The target is an HPr family phosphocarrier protein from Pseudomonadota. The antibody Fv studied here is modelled against a site made mostly of beta strands, together with neighbouring loops and a little helical surface.

Target sequence: MDTLKYLRTTSIVNRRGLHARAAAKLASLASGFKVCITVSANGVSAPANSIMSLMLLAAGPGDVIQFEGKGAEAERVIPLLVALVESGFEEDHEGVNRHGCEYH

Starting Fv: VH: QVQLQQSGDDLVKPGASVKLSCKASGYTFTRFNIDWIKQRPGQGLEWIGRINPYSGRTYYNEIFKGKATLTVDISSSTAYIQLSSLSSEDSAVYFCAREAKPGGSLAYWGQGTSVTVSS VL: DIQMTQSPASLSASVGETVTITCRTSGDYYADIAWYQQKQGKSPQLLVYNAKNLADGVPSRFSGSGSVTQYTLKISSLQPEDFGNYYCQHILLNRLTFGGGTKVEIK

This is the structural model for those sequences.
């Protein structure tokens, strides 16, 4: 059970893709857990905790990415990483009133 | 309302090529991938490939490389599949489909286009 | 490459019965599996995504489950509108693979 792989596929939804700020958010989230997660896109793989390696995936809008990890911690963590990606790395805010400032 | 409207059915000769269209509406065309699926009469579903309309990048099932070519025209929000060197094995219904959410399952399907290859 | 085996190829059942359709994969990991229903002459419709989540508008008599190599679609208390073809689909990166299909017929 602890050696069982977990794979989840999602795709990039934000306009700028997996650029420096997005990669930093992903790496920061991944670094908060004691587990090795691999991110794959465009024929390339990268550790989820490496900003530079993530940027080299060159994942743009609509590009499919995949998370892979092993064990129970990966099963717990991968959904969090997927949620961050599917939220657009919290970047493409439109018509959303947040703290009263962005919707004007 | 997400809609995928496919071109009309086609009758073609062996050895010819055909280009089928899938016009998307109700969403931002470049934000979601388009997949193409083949179904021969009385047979199951067979994935042909995927195109990212933003980048134009394509991904093919290996058995369709050289048979199918996927393209898009962003200005008309239309995806295309071109089938070359047609034979009786290519007689089928061809569907376009769009993912429900990024990287996910195919929730939105066109009505299908029937291609009949006759001698 | 991942191999998908869907079973049975066909089954016959009466209204009110419970049926189970299975997809086996050759992978050694928990997979992203979808299930589709296709009625004759129509486009497929998504029923289940990510192995166990019902798509919007899908009746609760449908349920998905599964583990590593075996994934199951269950239809509890079959209704007349449930007869048709069912397909599983494996999603791995930029490759989608359909199972061979299961025809569900009225007994």
């Amino acid at each position: 059970m602890d050696t069982l792989k977990y794979l989840r596929t999602t795709s990039i939804v934000n306009r700028r893709g997996l650029h420096a700020r997005a990669a930093a958010k992903l790496a920061s989230l991944a670094s908060g857990f004691k587990v090795c997660i691999t991110v794959s896109a465009n024929g390339v793989s990268a550790p989820a905790n490496s900003i530079m390696s993530l940027m080299l995936l060159a994942a743009g809008p609509g590009d499919v990415i995949q998370f892979e990890g092993k064990g129970a911690e990966a099963e717990r963590v991968i959904p969090l990483l997927v949620a961050l990606v599917e939220s657009g790395f919290e970047e493409d805010h439109e018509g959303v009133n947040r703290h009263g400032c962005e919707y004007h | 309302q997400v809609q995928l409207q496919q071109s009309g059915d086609d009758l073609v000769k062996p050895g010819a090529s055909v280009k089928l269209s899938c016009k998307a509406s109700g969403y931002t065309f470049t934000r979601f991938n388009i997949d193409w699926i083949k179904q021969r009469p009385g047979q199951g579903l067979e994935w042909i490939g995927r195109i990212n309309p933003y980048s134009g990048r394509t991904y093919y099932n290996e058995i369709f490389k050289g048979k199918a070519t996927l393209t898009v025209d962003i200005s008309s929000s239309t995806a295309y599949i071109q089938l070359s060197s047609l034979s009786s094995e290519d007689s089928a219904v061809y569907f376009c489909a769009r993912e429900a959410k990024p990287g996910g399952s195919l929730a939105y399907w066109g009505q299908g286009t029937s291609v009949t290859v006759s001698s | 490459d991942i191999q998908m085996t869907q079973s049975p190829a066909s089954l016959s059942a009466s209204v009110g019965e419970t049926v189970t359709i299975t997809c086996r994969t050759s992978g050694d990991y928990y997979a992203d599996i979808a299930w589709y229903q296709q009625k004759q002459g129509k486009s497929p419709q998504l029923l289940v995504y990510n192995a166990k989540n019902l798509a919007d508008g899908v009746p609760s008599r449908f349920s998905g489950s599964g583990s590593v190599t075996q994934y199951t679609l269950k239809i509890s208390s079959l209704q007349p509108e449930d007869f048709g073809n069912y397909y599983c689909q494996h999603i791995l990166l930029n490759r989608l693979t359909f199972g061979g299909g299961t025809k569900v017929e009225i007994k």

The structures and all effects on binding are computed guesses, presumably reasonable but never measured. Residues are numbered sequentially along each chain, and antibody positions are labelled heavy or light. Each mutant is compared with the reference, the best design so far, which at first is the starting Fv.

## Light L93N

Light L93N decreases predicted affinity and is discarded. The CDR-L3 leucine rests against target S40, V64, I65 and Q66, and its backbone hydrogen-bonds to target T9. Asparagine may cover this partly nonpolar patch poorly, but the mutant cannot be placed reliably enough to tell.

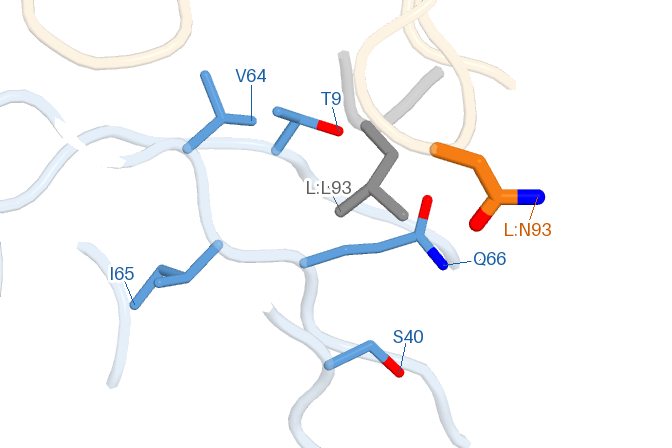
Light L93N with target T9, S40, V64, I65 and Q66, showing the old side chain in gray, the new one in orange and target residues in blue. Throughout, dashed lines are the polar contacts of just the one model drawn; the text counts only contacts that most of the models share.

## Light L93F

Light L93F is predicted to be harmless. Phenylalanine retains the leucine's contacts and also reaches target A41. The patch appears to have room for a ring without rewarding it, and the reference keeps leucine.

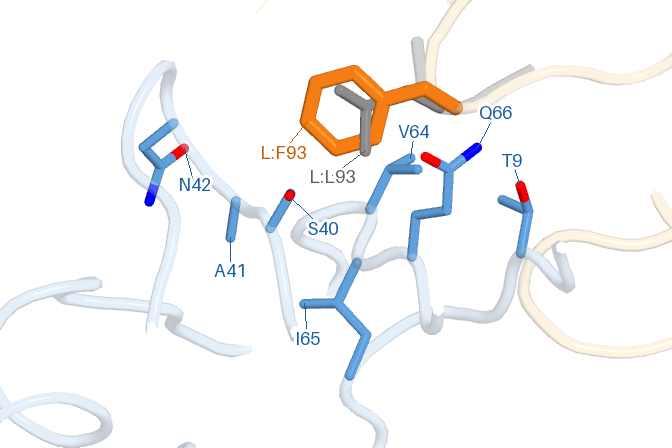
Light L93F beside target S40, A41, V64, I65 and Q66.

## Heavy E99R

With heavy E99R, predicted affinity increases, and this mutant becomes the reference. The CDR-H3 glutamate only grazes target S11, while the arginine has no consistent partner in this structure. The backbone hydrogen bond from heavy P102 to target T10 is also lost, so the contacts do not explain the gain.

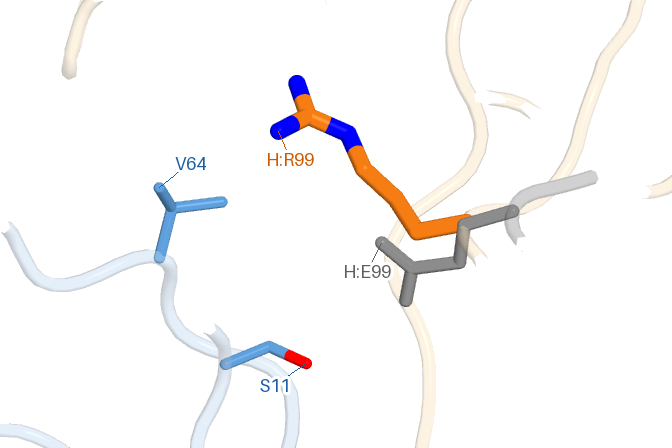
Heavy E99R with target S11 and V64.

## Heavy N33S + heavy K101R

Heavy N33S + heavy K101R is predicted to be helpful, and both mutations are carried forward. In CDR-H1, serine preserves the asparagine's hydrogen bond to the backbone of target G62. In CDR-H3, the lysine forms a salt bridge with target E86 in the starting Fv but has no lasting contact in the current reference. Arginine lies against target V13 and hydrogen-bonds to the backbone of target E86. These contacts could explain the gain, although neither mutation is tested alone.

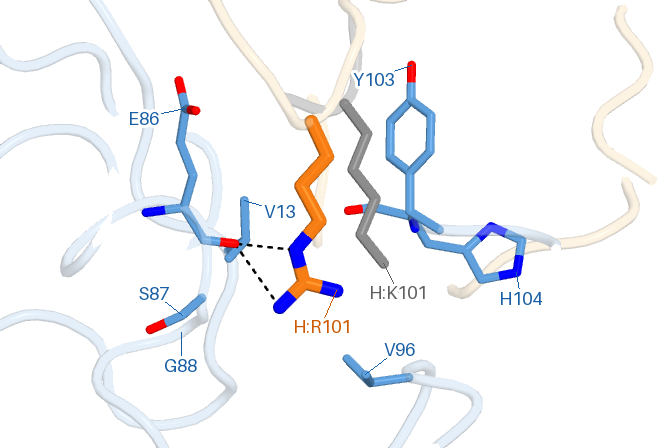
Heavy K101R near target V13, E86, S87 and G88.

## Heavy R99M + light Y30N

Heavy R99M + light Y30N leaves predicted affinity about the same, so the reference stands. Heavy R99 by now rests on target S11, whereas methionine only brushes target S11 and V64. In CDR-L1, asparagine keeps the tyrosine's packing with target L4 and Y6 and its backbone pairing with K5, but loses the pairing with L7. Light D32 also loses contact with target R8. The two mutations may each be neutral, or their effects may cancel.

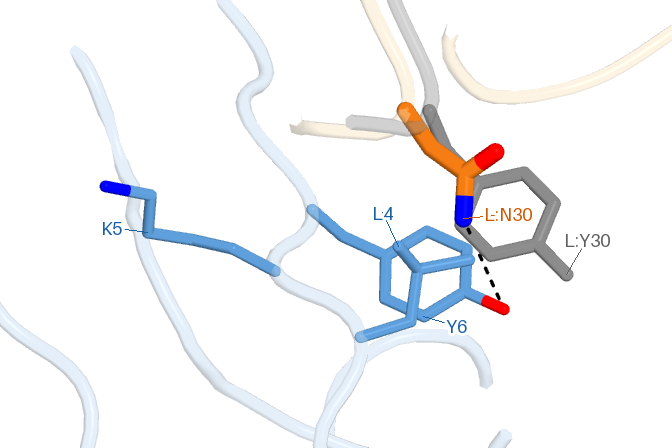
Light Y30N alongside target L4, K5 and Y6.

## Heavy Y54W

Heavy Y54W is predicted to be harmless, and the reference is unchanged. The CDR-H2 tyrosine sits against target P61, a common arrangement for an aromatic ring and a proline. Tryptophan extends this contact to target G60, with no evident benefit.

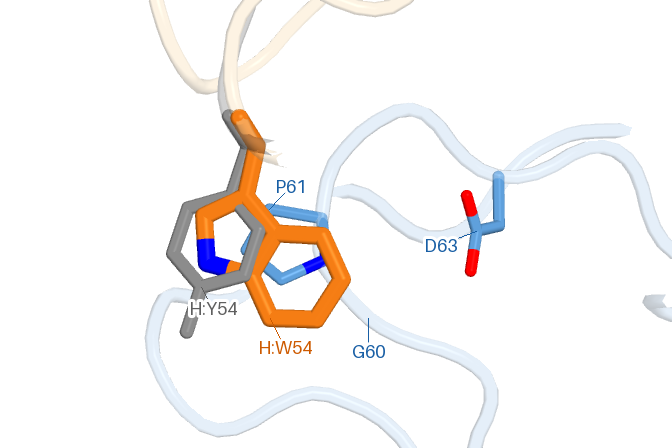
Heavy Y54W with target G60, P61 and D63.

## Heavy F32W + light Y30S

Heavy F32W + light Y30S increases predicted affinity, and both mutations enter the reference. In CDR-H1, phenylalanine touches target V13, while the larger tryptophan spans target S11 and V13. The light-chain serine gives up contact with target L4, keeps the packing on Y6 and the backbone pairing with K5 and L7, and adds a backbone hydrogen bond to target R8.

Elsewhere, heavy Y59 gains a hydrogen bond to target N42, heavy R99 reaches target V64, and heavy R101 shifts its packing from target V13 to E86, while light N50 and N94 lose contacts. A better fit along the target strand is a plausible explanation, but the credit belongs to the pair.

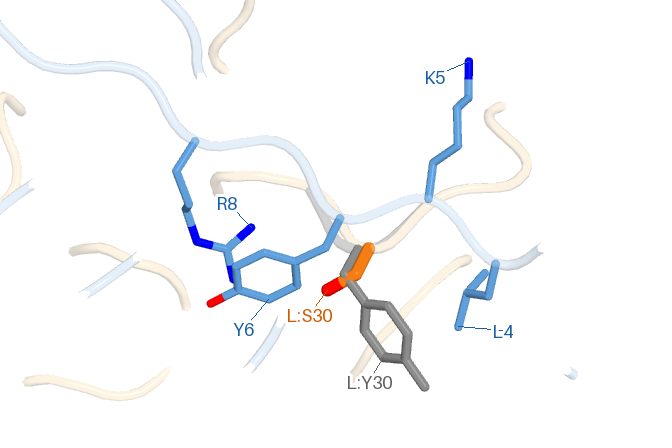
Light Y30S alongside target L4, K5, Y6 and R8.

## Heavy Y54L

With heavy Y54L, predicted affinity hardly moves, and tyrosine stays. Leucine covers target P61 as tyrosine does, and heavy R101 regains contact with target V13. The proline apparently does not need an aromatic partner.

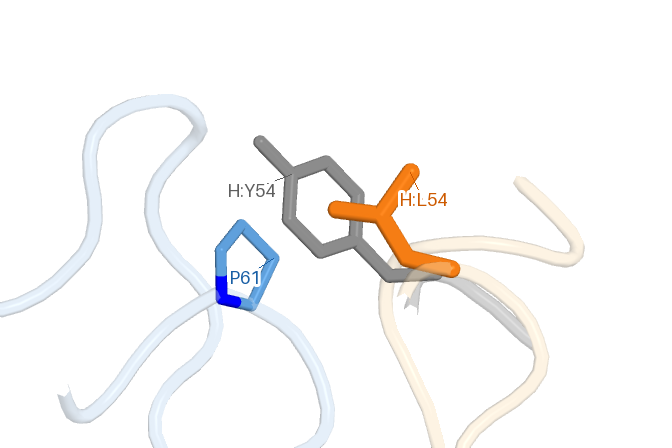
Heavy Y54L beside target P61.

## Heavy S33M + light Y29I

Heavy S33M + light Y29I is predicted to be very harmful and is rejected. Methionine trades the serine's hydrogen bond to the target G62 backbone for packing across target G62, D63 and V64. Heavy W32 loses contact with target S11, and heavy R50 and R99 with target V64, suggesting that the longer side chain displaces its neighbours. In CDR-L1, tyrosine lies across target K5 and L7, whereas isoleucine scarcely reaches L7. Either mutation could account for the loss.

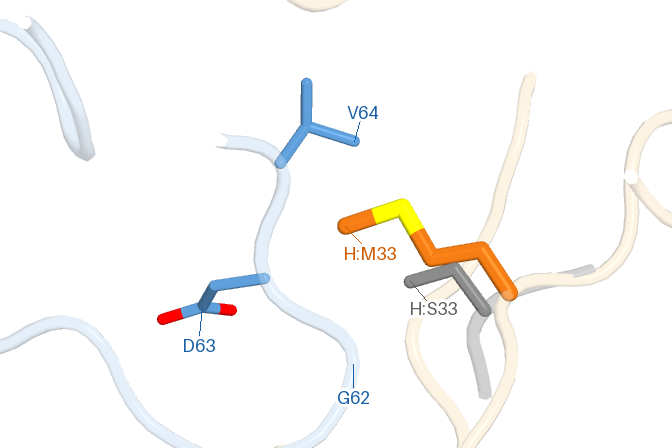
Heavy S33M with target G62, D63 and V64.

## Heavy Y59D + heavy G103A

Heavy Y59D + heavy G103A sharply decreases predicted affinity, and neither mutation is kept. The short aspartate in CDR-H2 does not replace the tyrosine's hydrogen bond to target N42. In CDR-H3, the glycine backbone bonds to target E86, but alanine only skims target T9 and E86. Heavy R31, W32 and R99 lose packing as well. Glycine permits backbone shapes that alanine disfavors, so the loop may be strained, although the new negative charge may also matter.

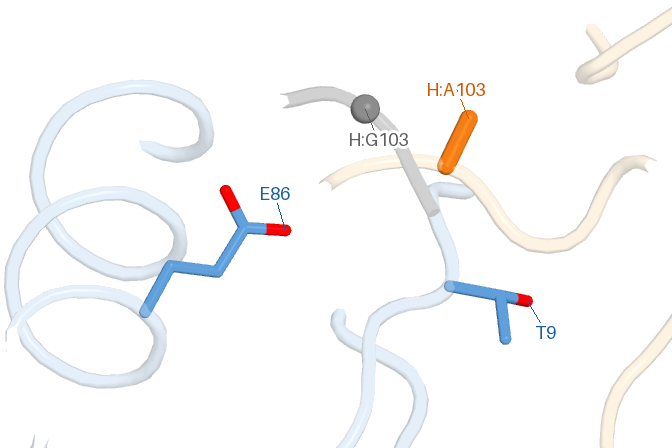
Heavy G103A near target T9 and E86.

## Heavy R50K + light S30F

For heavy R50K + light S30F, predicted affinity decreases greatly, and the reference holds. The CDR-H2 arginine leans on target V64, while lysine finds no regular partner. Phenylalanine reaches target L4 but loses the serine's backbone pairing with target L7. The Fv shifts, giving heavy R101 a salt bridge to target E86 while heavy R31 loses its contacts with target V13, N14 and R15. Earlier references accommodate tyrosine at light position 30, so ring size alone is a doubtful explanation.

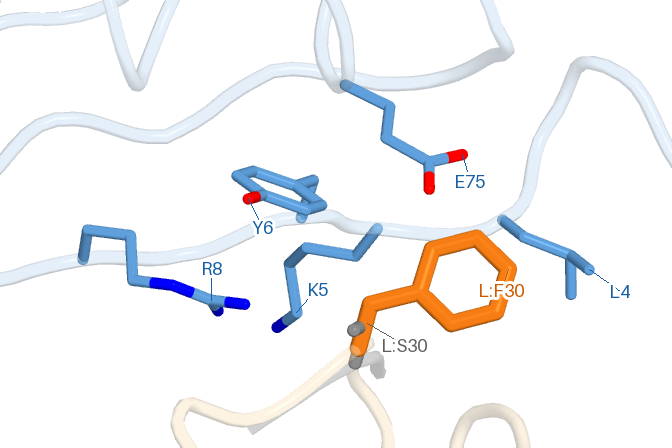
Light S30F with target L4, K5, Y6, R8 and E75.

## Heavy R57D + heavy R99W

Heavy R57D + heavy R99W is predicted to be harmful and is dropped. Heavy R57 in CDR-H2 touches and hydrogen-bonds to target N42, whereas aspartate sits near target D63, where the like charges probably repel. Heavy R99 now hydrogen-bonds to target T9 and S11. Tryptophan covers target T9, T10, S11 and V64 without making those bonds. Some new contacts form along the strand, but heavy W32 and light L93 lose packing.

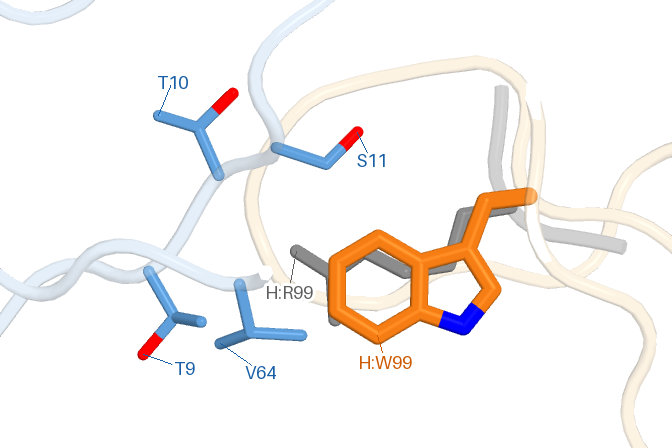
Heavy R99W with target T9, T10, S11 and V64.

## Heavy R57K + light Y29E

Heavy R57K + light Y29E is predicted to be harmless and does not replace the reference. Lysine preserves both the positive charge and the hydrogen bond to target N42. Glutamate lies along target K5 and L7, as tyrosine does, and adds a salt bridge to K5. Surface salt bridges compete with water, which may be why this one brings no net gain.

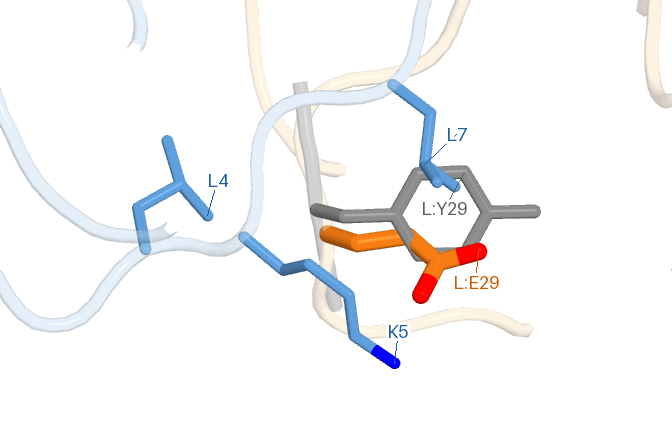
Light Y29E beside target L4, K5 and L7.

## Heavy R99S

Heavy R99S causes a large decrease in predicted affinity, so arginine stays. Serine loses the hydrogen bonds to target T9 and S11 and the packing on V64. Heavy R101 and G103 also lose their hydrogen bonds to target E86, and heavy W32 leaves target S11. This single mutation suggests that the arginine both reaches the strand and helps position the surrounding loops.

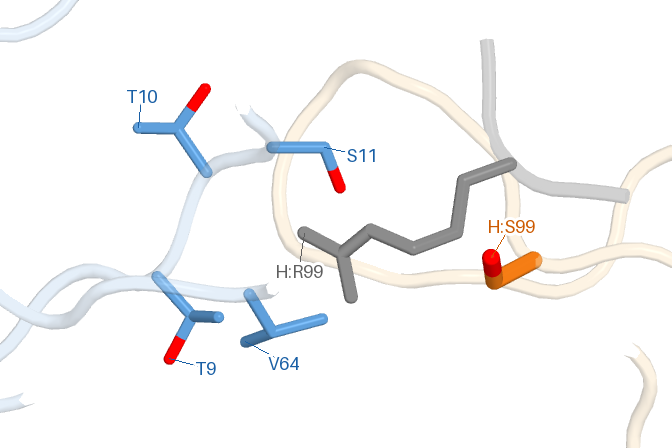
Heavy R99S with target T9, T10, S11 and V64.

## Heavy Y59F

Heavy Y59F makes little difference to predicted affinity, and the reference keeps tyrosine. Removing the hydroxyl removes the hydrogen bond to target N42 and leaves a glancing contact. That bond therefore seems dispensable, and its loss is unlikely to explain the result of heavy Y59D + heavy G103A.

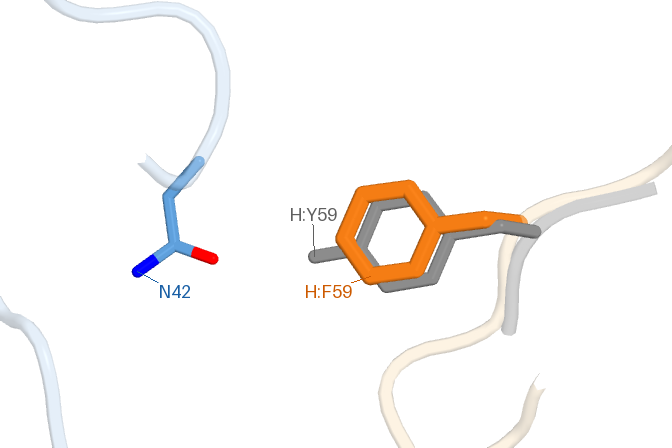
Heavy Y59F beside target N42.

## Light L93Q

Light L93Q is predicted to be harmless but is not adopted. Glutamine keeps the leucine's contacts with target V64, I65 and Q66, exchanges target S40 for A41, and hydrogen-bonds to the target V64 backbone. Polarity alone thus cannot explain light L93N. Glutamine's extra methylene may let it cover the patch while its amide reaches a partner.

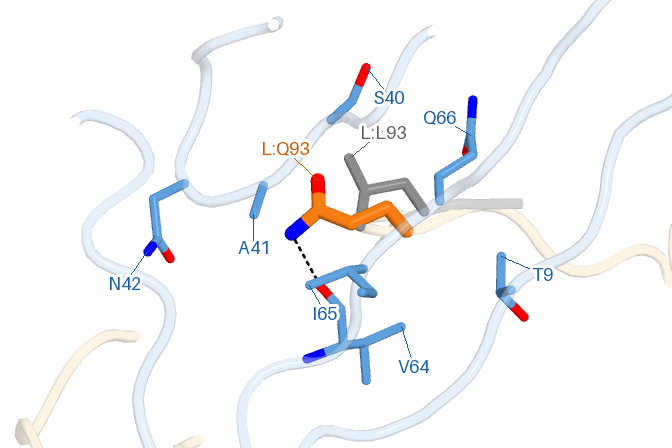
Light L93Q among target S40, A41, V64, I65 and Q66.

## Heavy R99H + light A31I

Heavy R99H + light A31I is predicted to be severely harmful and is set aside. Histidine sustains none of the arginine's contacts with target T9, S11 and V64. In CDR-L1, isoleucine loses the alanine's backbone hydrogen bond to target R8 and only grazes target L7 and R8. The Fv moves, and although heavy Y59 and R101 find new contacts, heavy R31 loses those with target V13, N14 and R15. Given heavy R99S, removing the arginine probably contributes, but isoleucine may too.

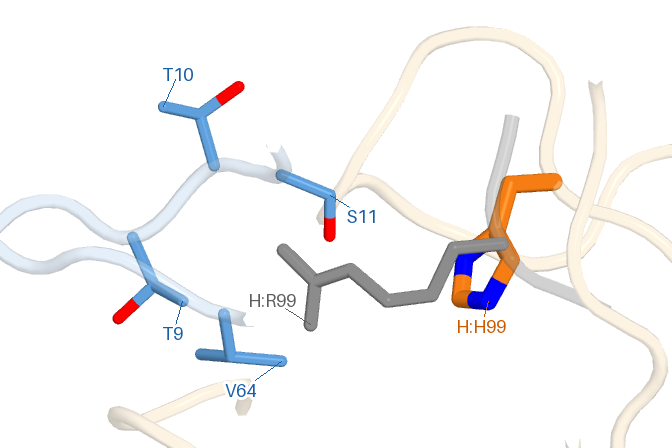
Heavy R99H with target T9, T10, S11 and V64.

## Heavy Y54H

With heavy Y54H, predicted affinity is essentially unchanged, and the reference remains. Histidine rests on target P61, as tyrosine, tryptophan and leucine do. This contact seems to depend little on the chemistry of the covering side chain.

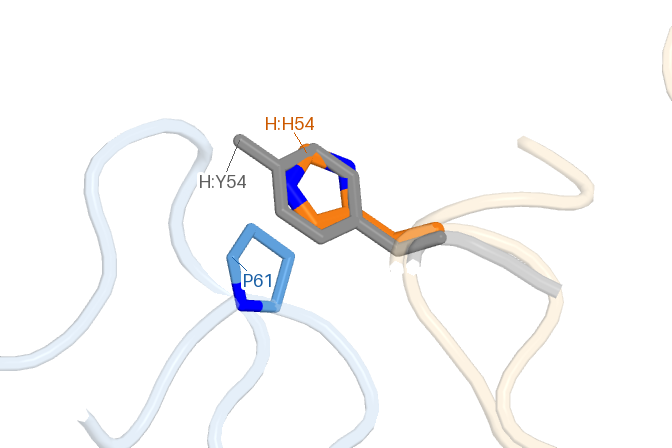
Heavy Y54H beside target P61.

## What the target wants

The best design carries heavy F32W + N33S + E99R + K101R and light Y30S. Its predicted affinity is far higher than that of the starting Fv, and its interface is modelled with confidence.

Final Fv: VH: QVQLQQSGDDLVKPGASVKLSCKASGYTFTRWSIDWIKQRPGQGLEWIGRINPYSGRTYYNEIFKGKATLTVDISSSTAYIQLSSLSSEDSAVYFCARRARPGGSLAYWGQGTSVTVSS VL: DIQMTQSPASLSASVGETVTITCRTSGDYSADIAWYQQKQGKSPQLLVYNAKNLADGVPSRFSGSGSVTQYTLKISSLQPEDFGNYYCQHILLNRLTFGGGTKVEIK

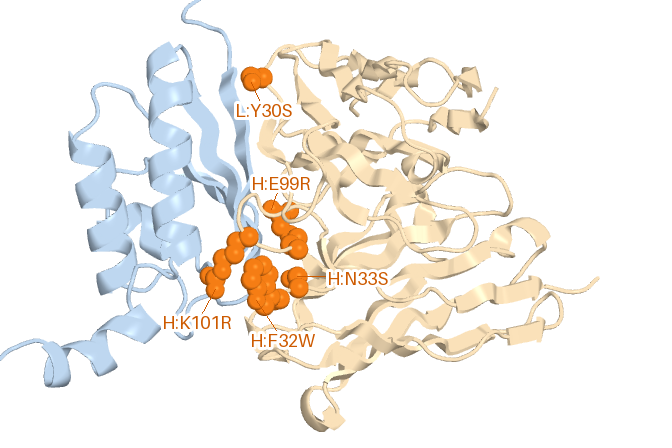
The final complex, with the target in pale blue, the Fv in pale orange and side chains that differ from the start as orange spheres.

The predictions favor a binder that follows the target strand from K5 toward V13 using both chains. Light S30, A31 and D32 form hydrogen bonds along its first part, largely through backbone atoms, and heavy W32 covers target S11 and V13. Between them lies the best-supported preference, arginine at heavy position 99, which reaches target T9, S11 and V64. Glutamate and serine are disfavored there. Tryptophan and histidine appear only in disfavored pairs, and methionine in a neutral one.

Around this core, the favored design has a small hydrogen-bonding residue at heavy position 33 for the target G62 backbone, with heavy R101 and G103 facing target E86. Heavy R31 lies along target V13 to R15 and forms a salt bridge with target D92, though it is never mutated.

Other positions allow more choice. Light position 93 accepts leucine, phenylalanine or glutamine, but asparagine is disfavored. Heavy position 54 accepts every side chain tried, and heavy position 59 takes tyrosine or phenylalanine. Lysine at heavy position 57 and glutamate at light position 29 are tolerated together.

The remaining cautions come from paired mutations and are less certain. The predictions favor avoiding aspartate at heavy positions 57 and 59, added bulk at heavy positions 33 and 103, and lysine in place of heavy R50. In CDR-L1, they favor keeping the loop close against the target strand and avoiding isoleucine at light positions 29 and 31 and phenylalanine at light position 30.